Engineer: The target is an HTH crp-type domain-containing protein from Eubacteriales: MLNIVSMKNISLTQKIEFTSKRTTREKLLAYLATEAKKSGSSHFCIPFNRQELADYLSVERSAMSAELSKLRDDGVLKFHKNQFDLL

The starting nanobody, numbered sequentially like the target, is: QVQLVESGGGLVQAGGSLRLSCAASGNLGFFNIMGWYRQTPGSQRELVATIVSYDGDYAGNTNYVDSVKGRFTISGDNAKNTVYLQMSSLKPEDTAVYYCNLRSVPSDGGPVEKYWGQGTQVTVSS

In silico complex, binder last:
């Protein structure tokens, strides 16, 4: 029980650090890099649709979608629905 | 402006080892993908390995081409902005010019900046 609360508190602290001082692009890439590392693969799925991800990162969905498109067009990532590749 | 300088190439017998270094100078973005590509004459550059640097830390995600998995290891030194490729169990088909590559992502929403090093020759004799 105590470990579950401690893990949730750590996650909330990480989310606060995610959202407090960074641009939409920085928040998005920090999240995706963390998820790629957790999965152990450059190809991975996330547990959010676009609106849920924007809410989680505390960013505007339209700004996040624009950044995703720029990063894809520049060859940094690919995506389809909730599937991502860091290239 | 960023410059990449490769070092550590040379001639080695099959089964041997080499360690390549790529030192980056200049102002890097907050999110960088550094890596190694290799090229033989008449062919396109082939990806070898990449590592993600995030917020100045090279403890990020790594990726390898299948032909080098288990033989090559990419790593980074955060303090020196340097990426290493440890190459072991070298084979003659690993003979190539090895190029360091950086894709540096600026935080301001600008386009990703792409840089290449000058290349370092690796020759594996049988």
């Amino acid at each position: 029980m105590l470990n579950i609360v401690s893990m949730k508190n750590i996650s909330l602290t990480q989310k606060i650090e995610f959202t407090s001082k960074r641009t939409t692009r920085e928040k998005l890439l920090a999240y995706l890099a963390t998820e790629a590392k957790k999965s152990g693969s450059s190809h991975f799925c996330i547990p959010f649709n676009r609106q849920e991800l924007a809410d989680y990162l505390s960013v505007e969905r339209s700004a996040m979608s624009a950044e995703l498109s720029k990063l894809r067009d520049d060859g940094v990532l690919k995506f389809h629905k909730n599937q991502f590749d860091l290239l | 402006q960023v410059q990449l300088v490769e070092s550590g190439g040379g001639l080695v017998q099959a089964g041997g080892s080499l360690r390549l270094s790529c030192a980056a100078s200049g102002n890097l973005g907050f999110f960088n993908i550094m890596g190694w590509y290799r090229q033989t004459p008449g062919s396109q550059r082939e990806l070898v390995a990449t590592i993600v640097s995030y917020d100045g830390d090279y403890a990020g995600n790594t990726n390898y081409v299948d032909s080098v998995k288990g033989r090559f290891t990419i790593s980074g030194d955060n303090a020196k902005n340097t990426v290493y490729l440890q190459m072991s169990s070298l084979k003659p088909e690993d003979t190539a010019v090895y190029y360091c590559n950086l894709r540096s992502v600026p935080s301001d929403g600008g386009p990703v900046e792409k840089y290449w090093g000058q290349g370092t020759q690796v020759t594996v004799s049988s």

Analyst: All structures and outcomes here are computed predictions, with no experimental confirmation.

Engineer: The first candidate carries Val105Phe and Pro111Lys in the nanobody's CDR3. Val105 rests against target Arg25, and Pro111 grazes target Asp74. What happens?

Analyst: It scores below the starting design, our reference, and has no reliable pose. The ring may crowd the site, or losing proline may loosen the loop.

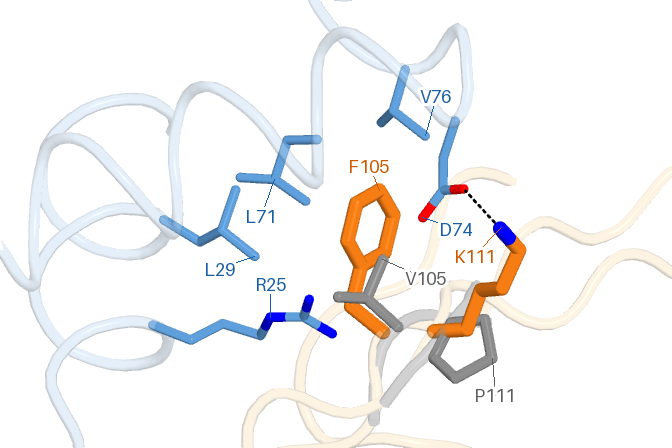
Val105Phe and Pro111Lys near target Arg25 and Asp74, with old side chains gray, new ones orange and target residues blue. Here and below, any dashes link polar atoms that lie close in one sampled model; the discussion ignores those that don't recur across predictions.

Engineer: What about Phe30Ser with Gly110Leu? Phe30, in CDR1, lies against target Arg25, Glu26 and Leu29, while Gly110's backbone hydrogen-bonds to that arginine.

Analyst: The pair is computed to be strongly unfavorable, with no dependable placement. Serine probably cannot replace the ring's broad contact with that helix, though leucine may also contribute.

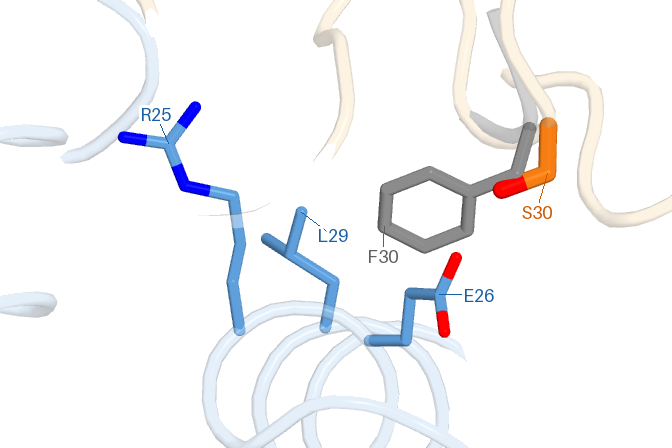
Phe30Ser with target Arg25, Glu26 and Leu29.

Engineer: And Asp55Tyr with Lys114His? Asp55, in CDR2, has no consistent partner, and Lys114, in CDR3, only brushes target Asp74.

Analyst: These are predicted to improve binding, and the candidate becomes the reference. Tyr55 hydrogen-bonds to target Glu26 and His114 to the backbone of target Asp74, although framework Asn61 leaves target Ala36. Either new bond could help, as could removing a negative charge near Glu26.

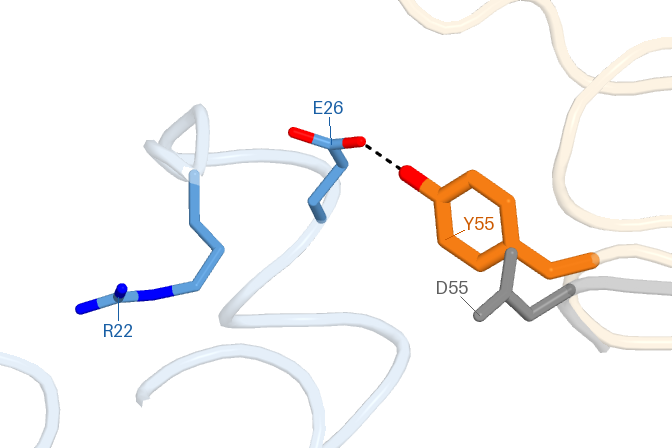
Asp55Tyr with target Arg22 and Glu26.

Engineer: How do Gly109Trp and Pro111Ile fare? Gly109 skims target Arg25 and Lys70, and Pro111 skims target Asp74.

Analyst: They score far below the reference, and the pose is uncertain. The added bulk may distort CDR3.

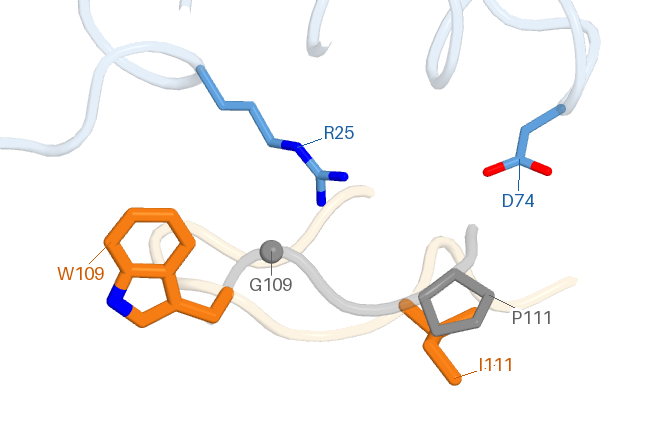
Gly109Trp and Pro111Ile with target Arg25 and Asp74.

Engineer: Take Phe30His and Ala59Ile. Phe30 covers the target's Arg25 helix, and the backbone of Ala59, in CDR2, bonds to target Lys37.

Analyst: Binding is predicted to suffer. His30 has no stable contact, and Tyr55 loses target Glu26. Ile59 trades the backbone bond for packing against target Ala33 and Lys37, while Asn61 meets target Ala36 and Ser41. These gains apparently cannot offset the losses.

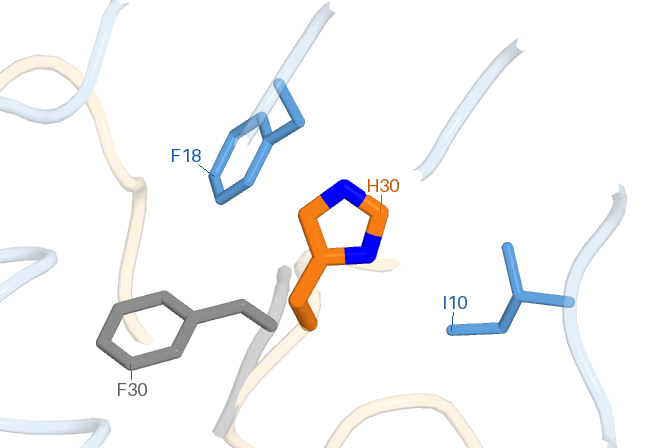
Phe30His with target Ile10 and Phe18, the old binder overlaid on the new pose.

Engineer: What of Tyr54Leu with Val112Arg? Tyr54, in CDR2, touches target Ala30. Val112 sits against target Asp74 and Val76, its backbone bonded to the aspartate.

Analyst: This candidate falls below the reference. Leu54 keeps its contact, and Arg112 adds a bond to target Asp74's backbone. However, the nanobody's Ile33 leaves target Val76 and Leu87, and its Arg103 loses the bond to target Gly75. The long arginine may displace its neighbors.

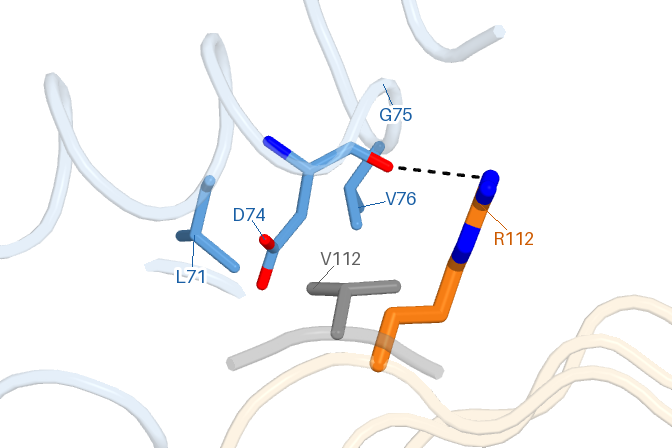
Val112Arg with target Leu71, Asp74, Gly75 and Val76.

Engineer: Suppose Phe30Met joins Tyr54His, replacing the rings against target Leu29 and Ala30, respectively.

Analyst: That is predicted to impair binding severely, and no clear pose emerges. Flexible methionine may be a poor substitute for a flat ring, and histidine may be too polar for its site.

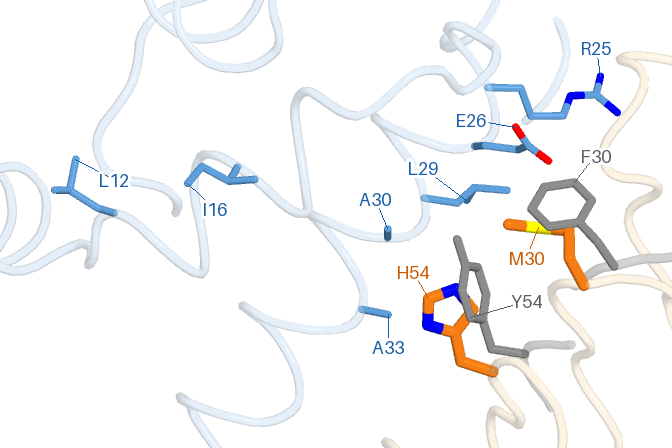
Phe30Met and Tyr54His with target Arg25, Glu26, Leu29 and Ala30.

Engineer: Consider Gly109Asp and His114Tyr. Gly109 lightly touches target Arg25 and Lys70, and His114 bonds to target Asp74's backbone.

Analyst: The combination is computed to be unfavorable. Tyr114 preserves that bond, but Val112 loses its own to target Asp74, which may be the cost. Asp109 only grazes target Arg25, Glu67 and Lys70, forming no salt bridge.

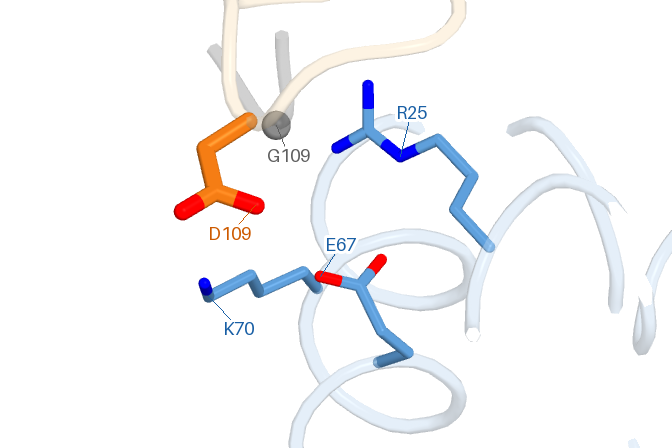
Gly109Asp with target Arg25, Glu67 and Lys70.

Engineer: And Val52Ile with Pro106Gly? Val52, in CDR2, makes no lasting contact, while Pro106's backbone bonds to target Arg25.

Analyst: It scores below the reference. Yet Gly106 retains the bond, Ile52 reaches target Leu86, and Ser107 gains a bond to target Glu26. The contacts don't explain the drop, though lost proline rigidity might.

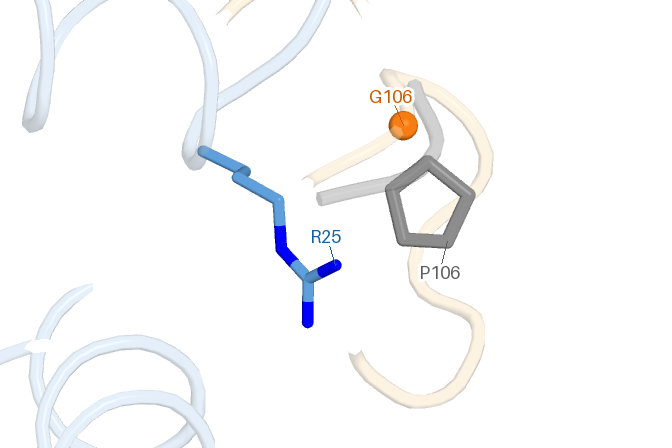
Pro106Gly with target Arg25.

Engineer: What about Val105Trp and Pro106Asp, where both original residues engage target Arg25?

Analyst: The prediction is strongly unfavorable, without a trustworthy pose. An acid might seem to suit arginine, but proline binds through its backbone, and these mutations may reshape the loop.

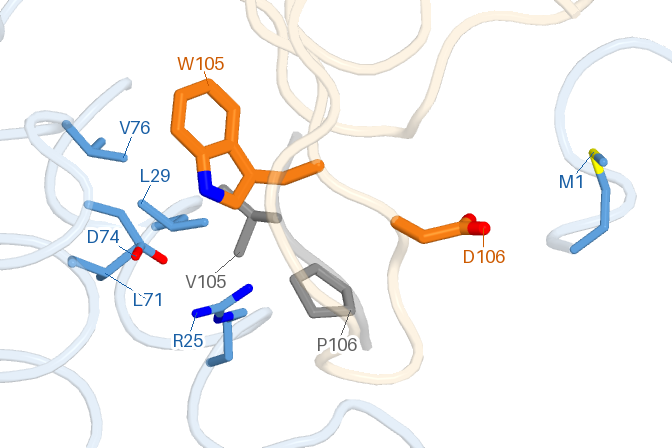
Val105Trp and Pro106Asp with target Arg25, Leu29 and Val76.

Engineer: Now pair Val105Trp with Val112Tyr. The first valine meets target Arg25, the second target Asp74 and Val76.

Analyst: That lands far below the reference, with no settled pose. Every aromatic tried at 105 has accompanied a loss, suggesting limited room.

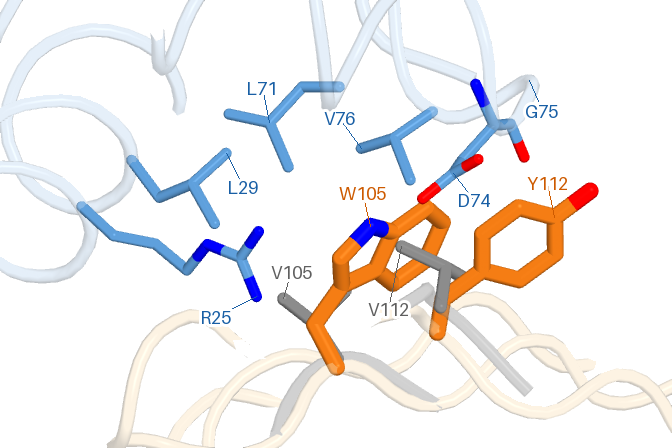
Val105Trp and Val112Tyr with target Arg25, Asp74 and Val76, the variant overlaid on the earlier pose.

Engineer: How about Phe30Leu and Gly109Arg? Phe30 spans target Arg25, Glu26 and Leu29, and Gly109 brushes target Arg25 and Lys70.

Analyst: Predicted binding drops sharply, and the placement is unreliable. Leucine offers less surface than the ring, and arginine may be repelled by those positive neighbors.

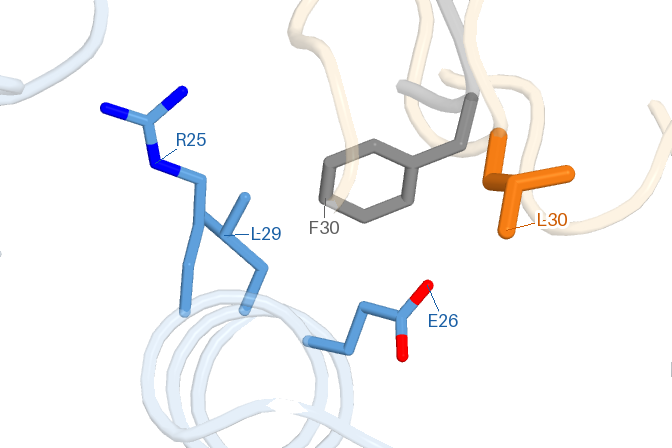
Phe30Leu with target Arg25, Glu26 and Leu29.

Engineer: And Phe30Leu with Tyr55Ile? Phe30 leans on target Glu26 and its neighbors, while Tyr55 hydrogen-bonds to it.

Analyst: These are computed to be very unfavorable, with no convincing pose. Isoleucine's side chain cannot hydrogen-bond, so both holds on that helix probably weaken.

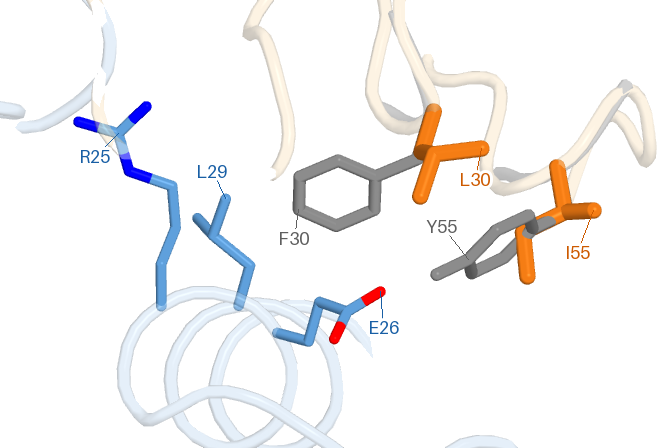
Phe30Leu and Tyr55Ile with target Arg25, Glu26 and Leu29, the variant overlaid on the earlier pose.

Engineer: What do Ser104Gln and Val112Ile do? Ser104 has no regular partner, and Val112 nestles against target Asp74 and Val76.

Analyst: They score far below the reference and leave the pose unresolved. Isoleucine adds just one carbon, so either that site is snug or glutamine disturbs CDR3.

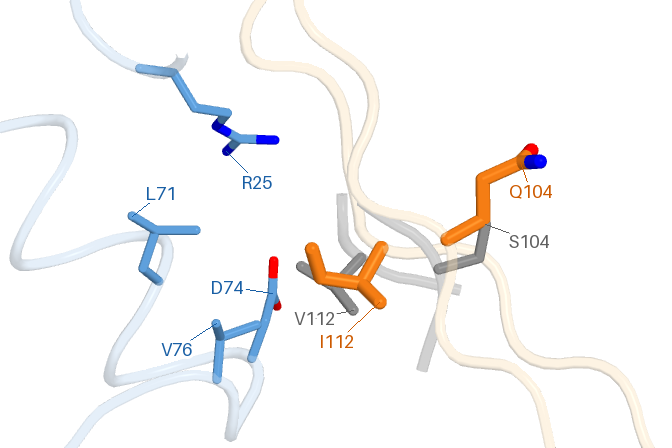
Ser104Gln and Val112Ile with target Arg25, Asp74 and Val76.

Engineer: Take Gly109Gln and Gly110Asp. Gly109 grazes target Arg25 and Lys70, and Gly110's backbone bonds to the arginine.

Analyst: Predicted binding is essentially unchanged, so the reference stays. Gln109 skims target Arg25, Glu67 and Lys70. Asp110 keeps the backbone bond, and the nanobody's Asp108 adds another to Arg25. Neither glycine seems indispensable if those backbone contacts survive.

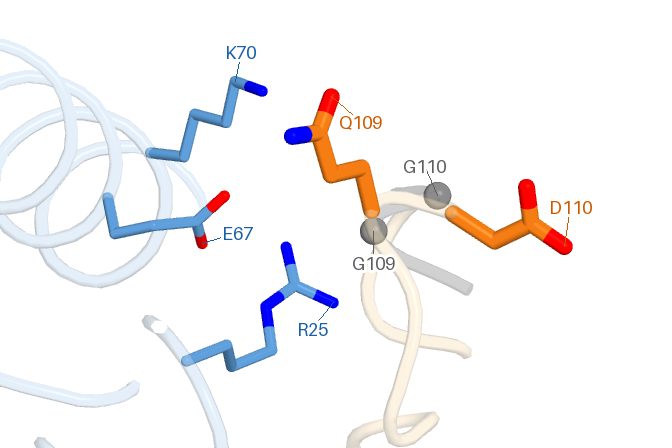
Gly109Gln and Gly110Asp with target Arg25, Glu67 and Lys70.

Engineer: What about Phe30Tyr and Gly109Ala, at the ring against target Leu29 and the glycine near target Arg25?

Analyst: These small additions are predicted to impair binding greatly, and no firm pose results. Since position 109 can accept glutamine, I suspect the hydroxyl at 30, though nothing isolates it.

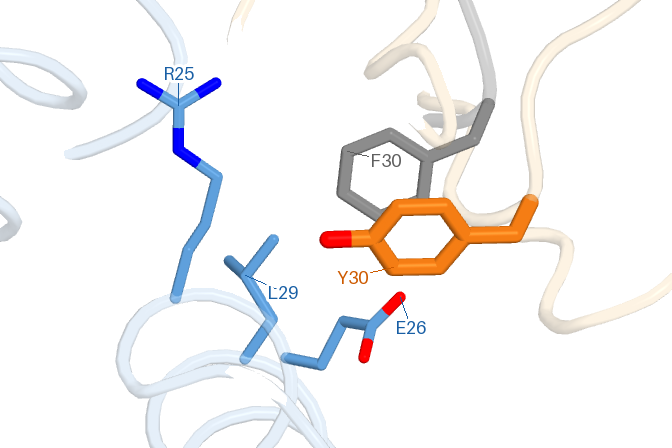
Phe30Tyr with target Arg25, Glu26 and Leu29.

Engineer: And Tyr55Asp with Val112Ile? Tyr55 bonds to target Glu26, and Val112 contacts target Asp74 and Val76.

Analyst: The candidate scores far lower, with an uncertain pose. Restoring aspartate gives up tyrosine's bond and may repel Glu26. Val112Ile again accompanies a large loss, consistent with a tight fit.

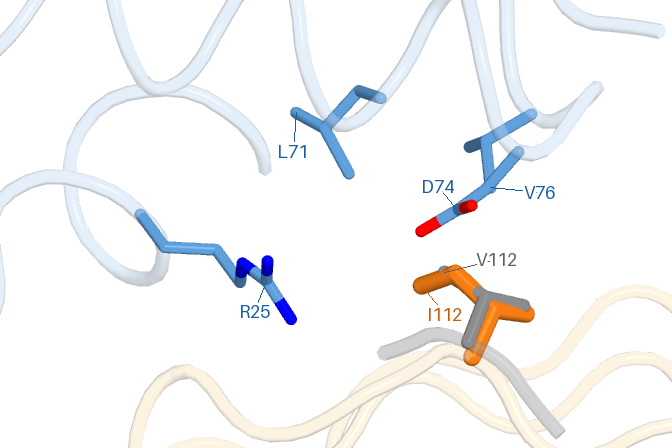
Val112Ile with target Arg25, Leu71, Asp74 and Val76.

Engineer: How do Tyr54Ile and Pro111Ala fare? Tyr54 rests on target Ala30, and Pro111 brushes target Asp74.

Analyst: They score far above the reference and are carried forward. Ile54 only grazes target Ala33, and Ala111 still just brushes Asp74, so their contacts don't explain the gain. Smaller residues may let the loops settle better, but neither mutation can be credited alone.

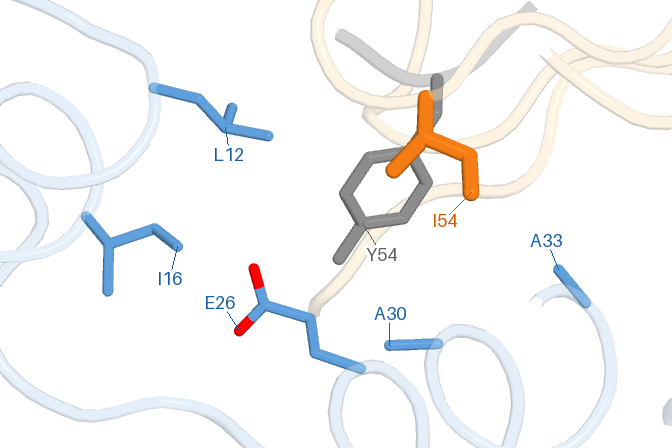
Tyr54Ile with target Glu26, Ala30 and Ala33.

Engineer: What about Arg103Phe with Gly109Trp? Arg103 bonds to the backbones of target Gly75 and Leu87, and Gly109's backbone now bonds to target Arg25.

Analyst: The pair is computed to be strongly unfavorable and yields no credible pose. Phenylalanine cannot donate arginine's hydrogen bonds, and tryptophan may crowd the loop.

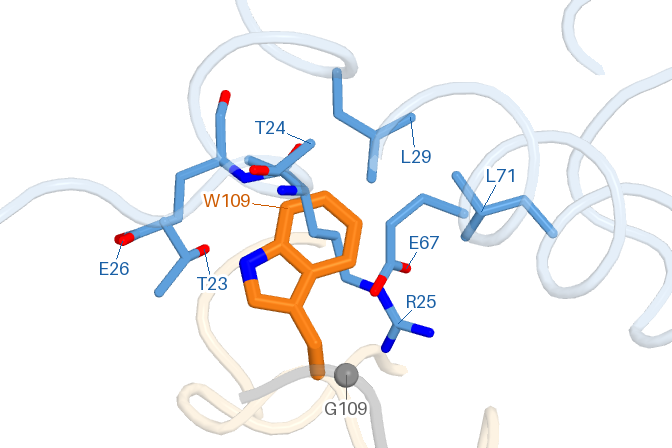
Gly109Trp with target Thr23, Arg25 and Glu67, the variant overlaid on the earlier pose.

Engineer: Which design is best overall?

Analyst: The one carrying Tyr54Ile, Asp55Tyr, Pro111Ala and Lys114His scores far above the start, with a moderately confident predicted interface: QVQLVESGGGLVQAGGSLRLSCAASGNLGFFNIMGWYRQTPGSQRELVATIVSIYGDYAGNTNYVDSVKGRFTISGDNAKNTVYLQMSSLKPEDTAVYYCNLRSVPSDGGAVEHYWGQGTQVTVSS

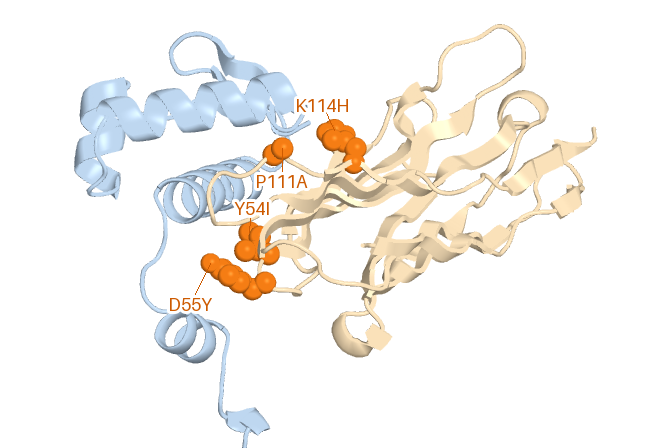
The final complex, with the target pale blue, the binder pale orange and side chains differing from the start as orange spheres.

Engineer: What does this target want from a binder?

Analyst: The predictions favor covering the target's Arg25, Glu26 and Leu29 with phenylalanines at nanobody positions 30 and 31, a compact Val105, and Tyr55 as a hydrogen-bond donor. CDR3 should offer backbone bonds to target Arg25 from positions 106, 109 and 110. Around target Asp74 to Val76, they favor a snug Val112, with Arg103 and His114 bonding to the target's backbone. Ile54 and Ala111 are favored together.

They argue against replacing Phe30, enlarging Val105 or Val112, removing Pro106, Arg103 or Tyr55, and putting tryptophan at 109. Because mutations come in pairs, each single-position preference remains an inference.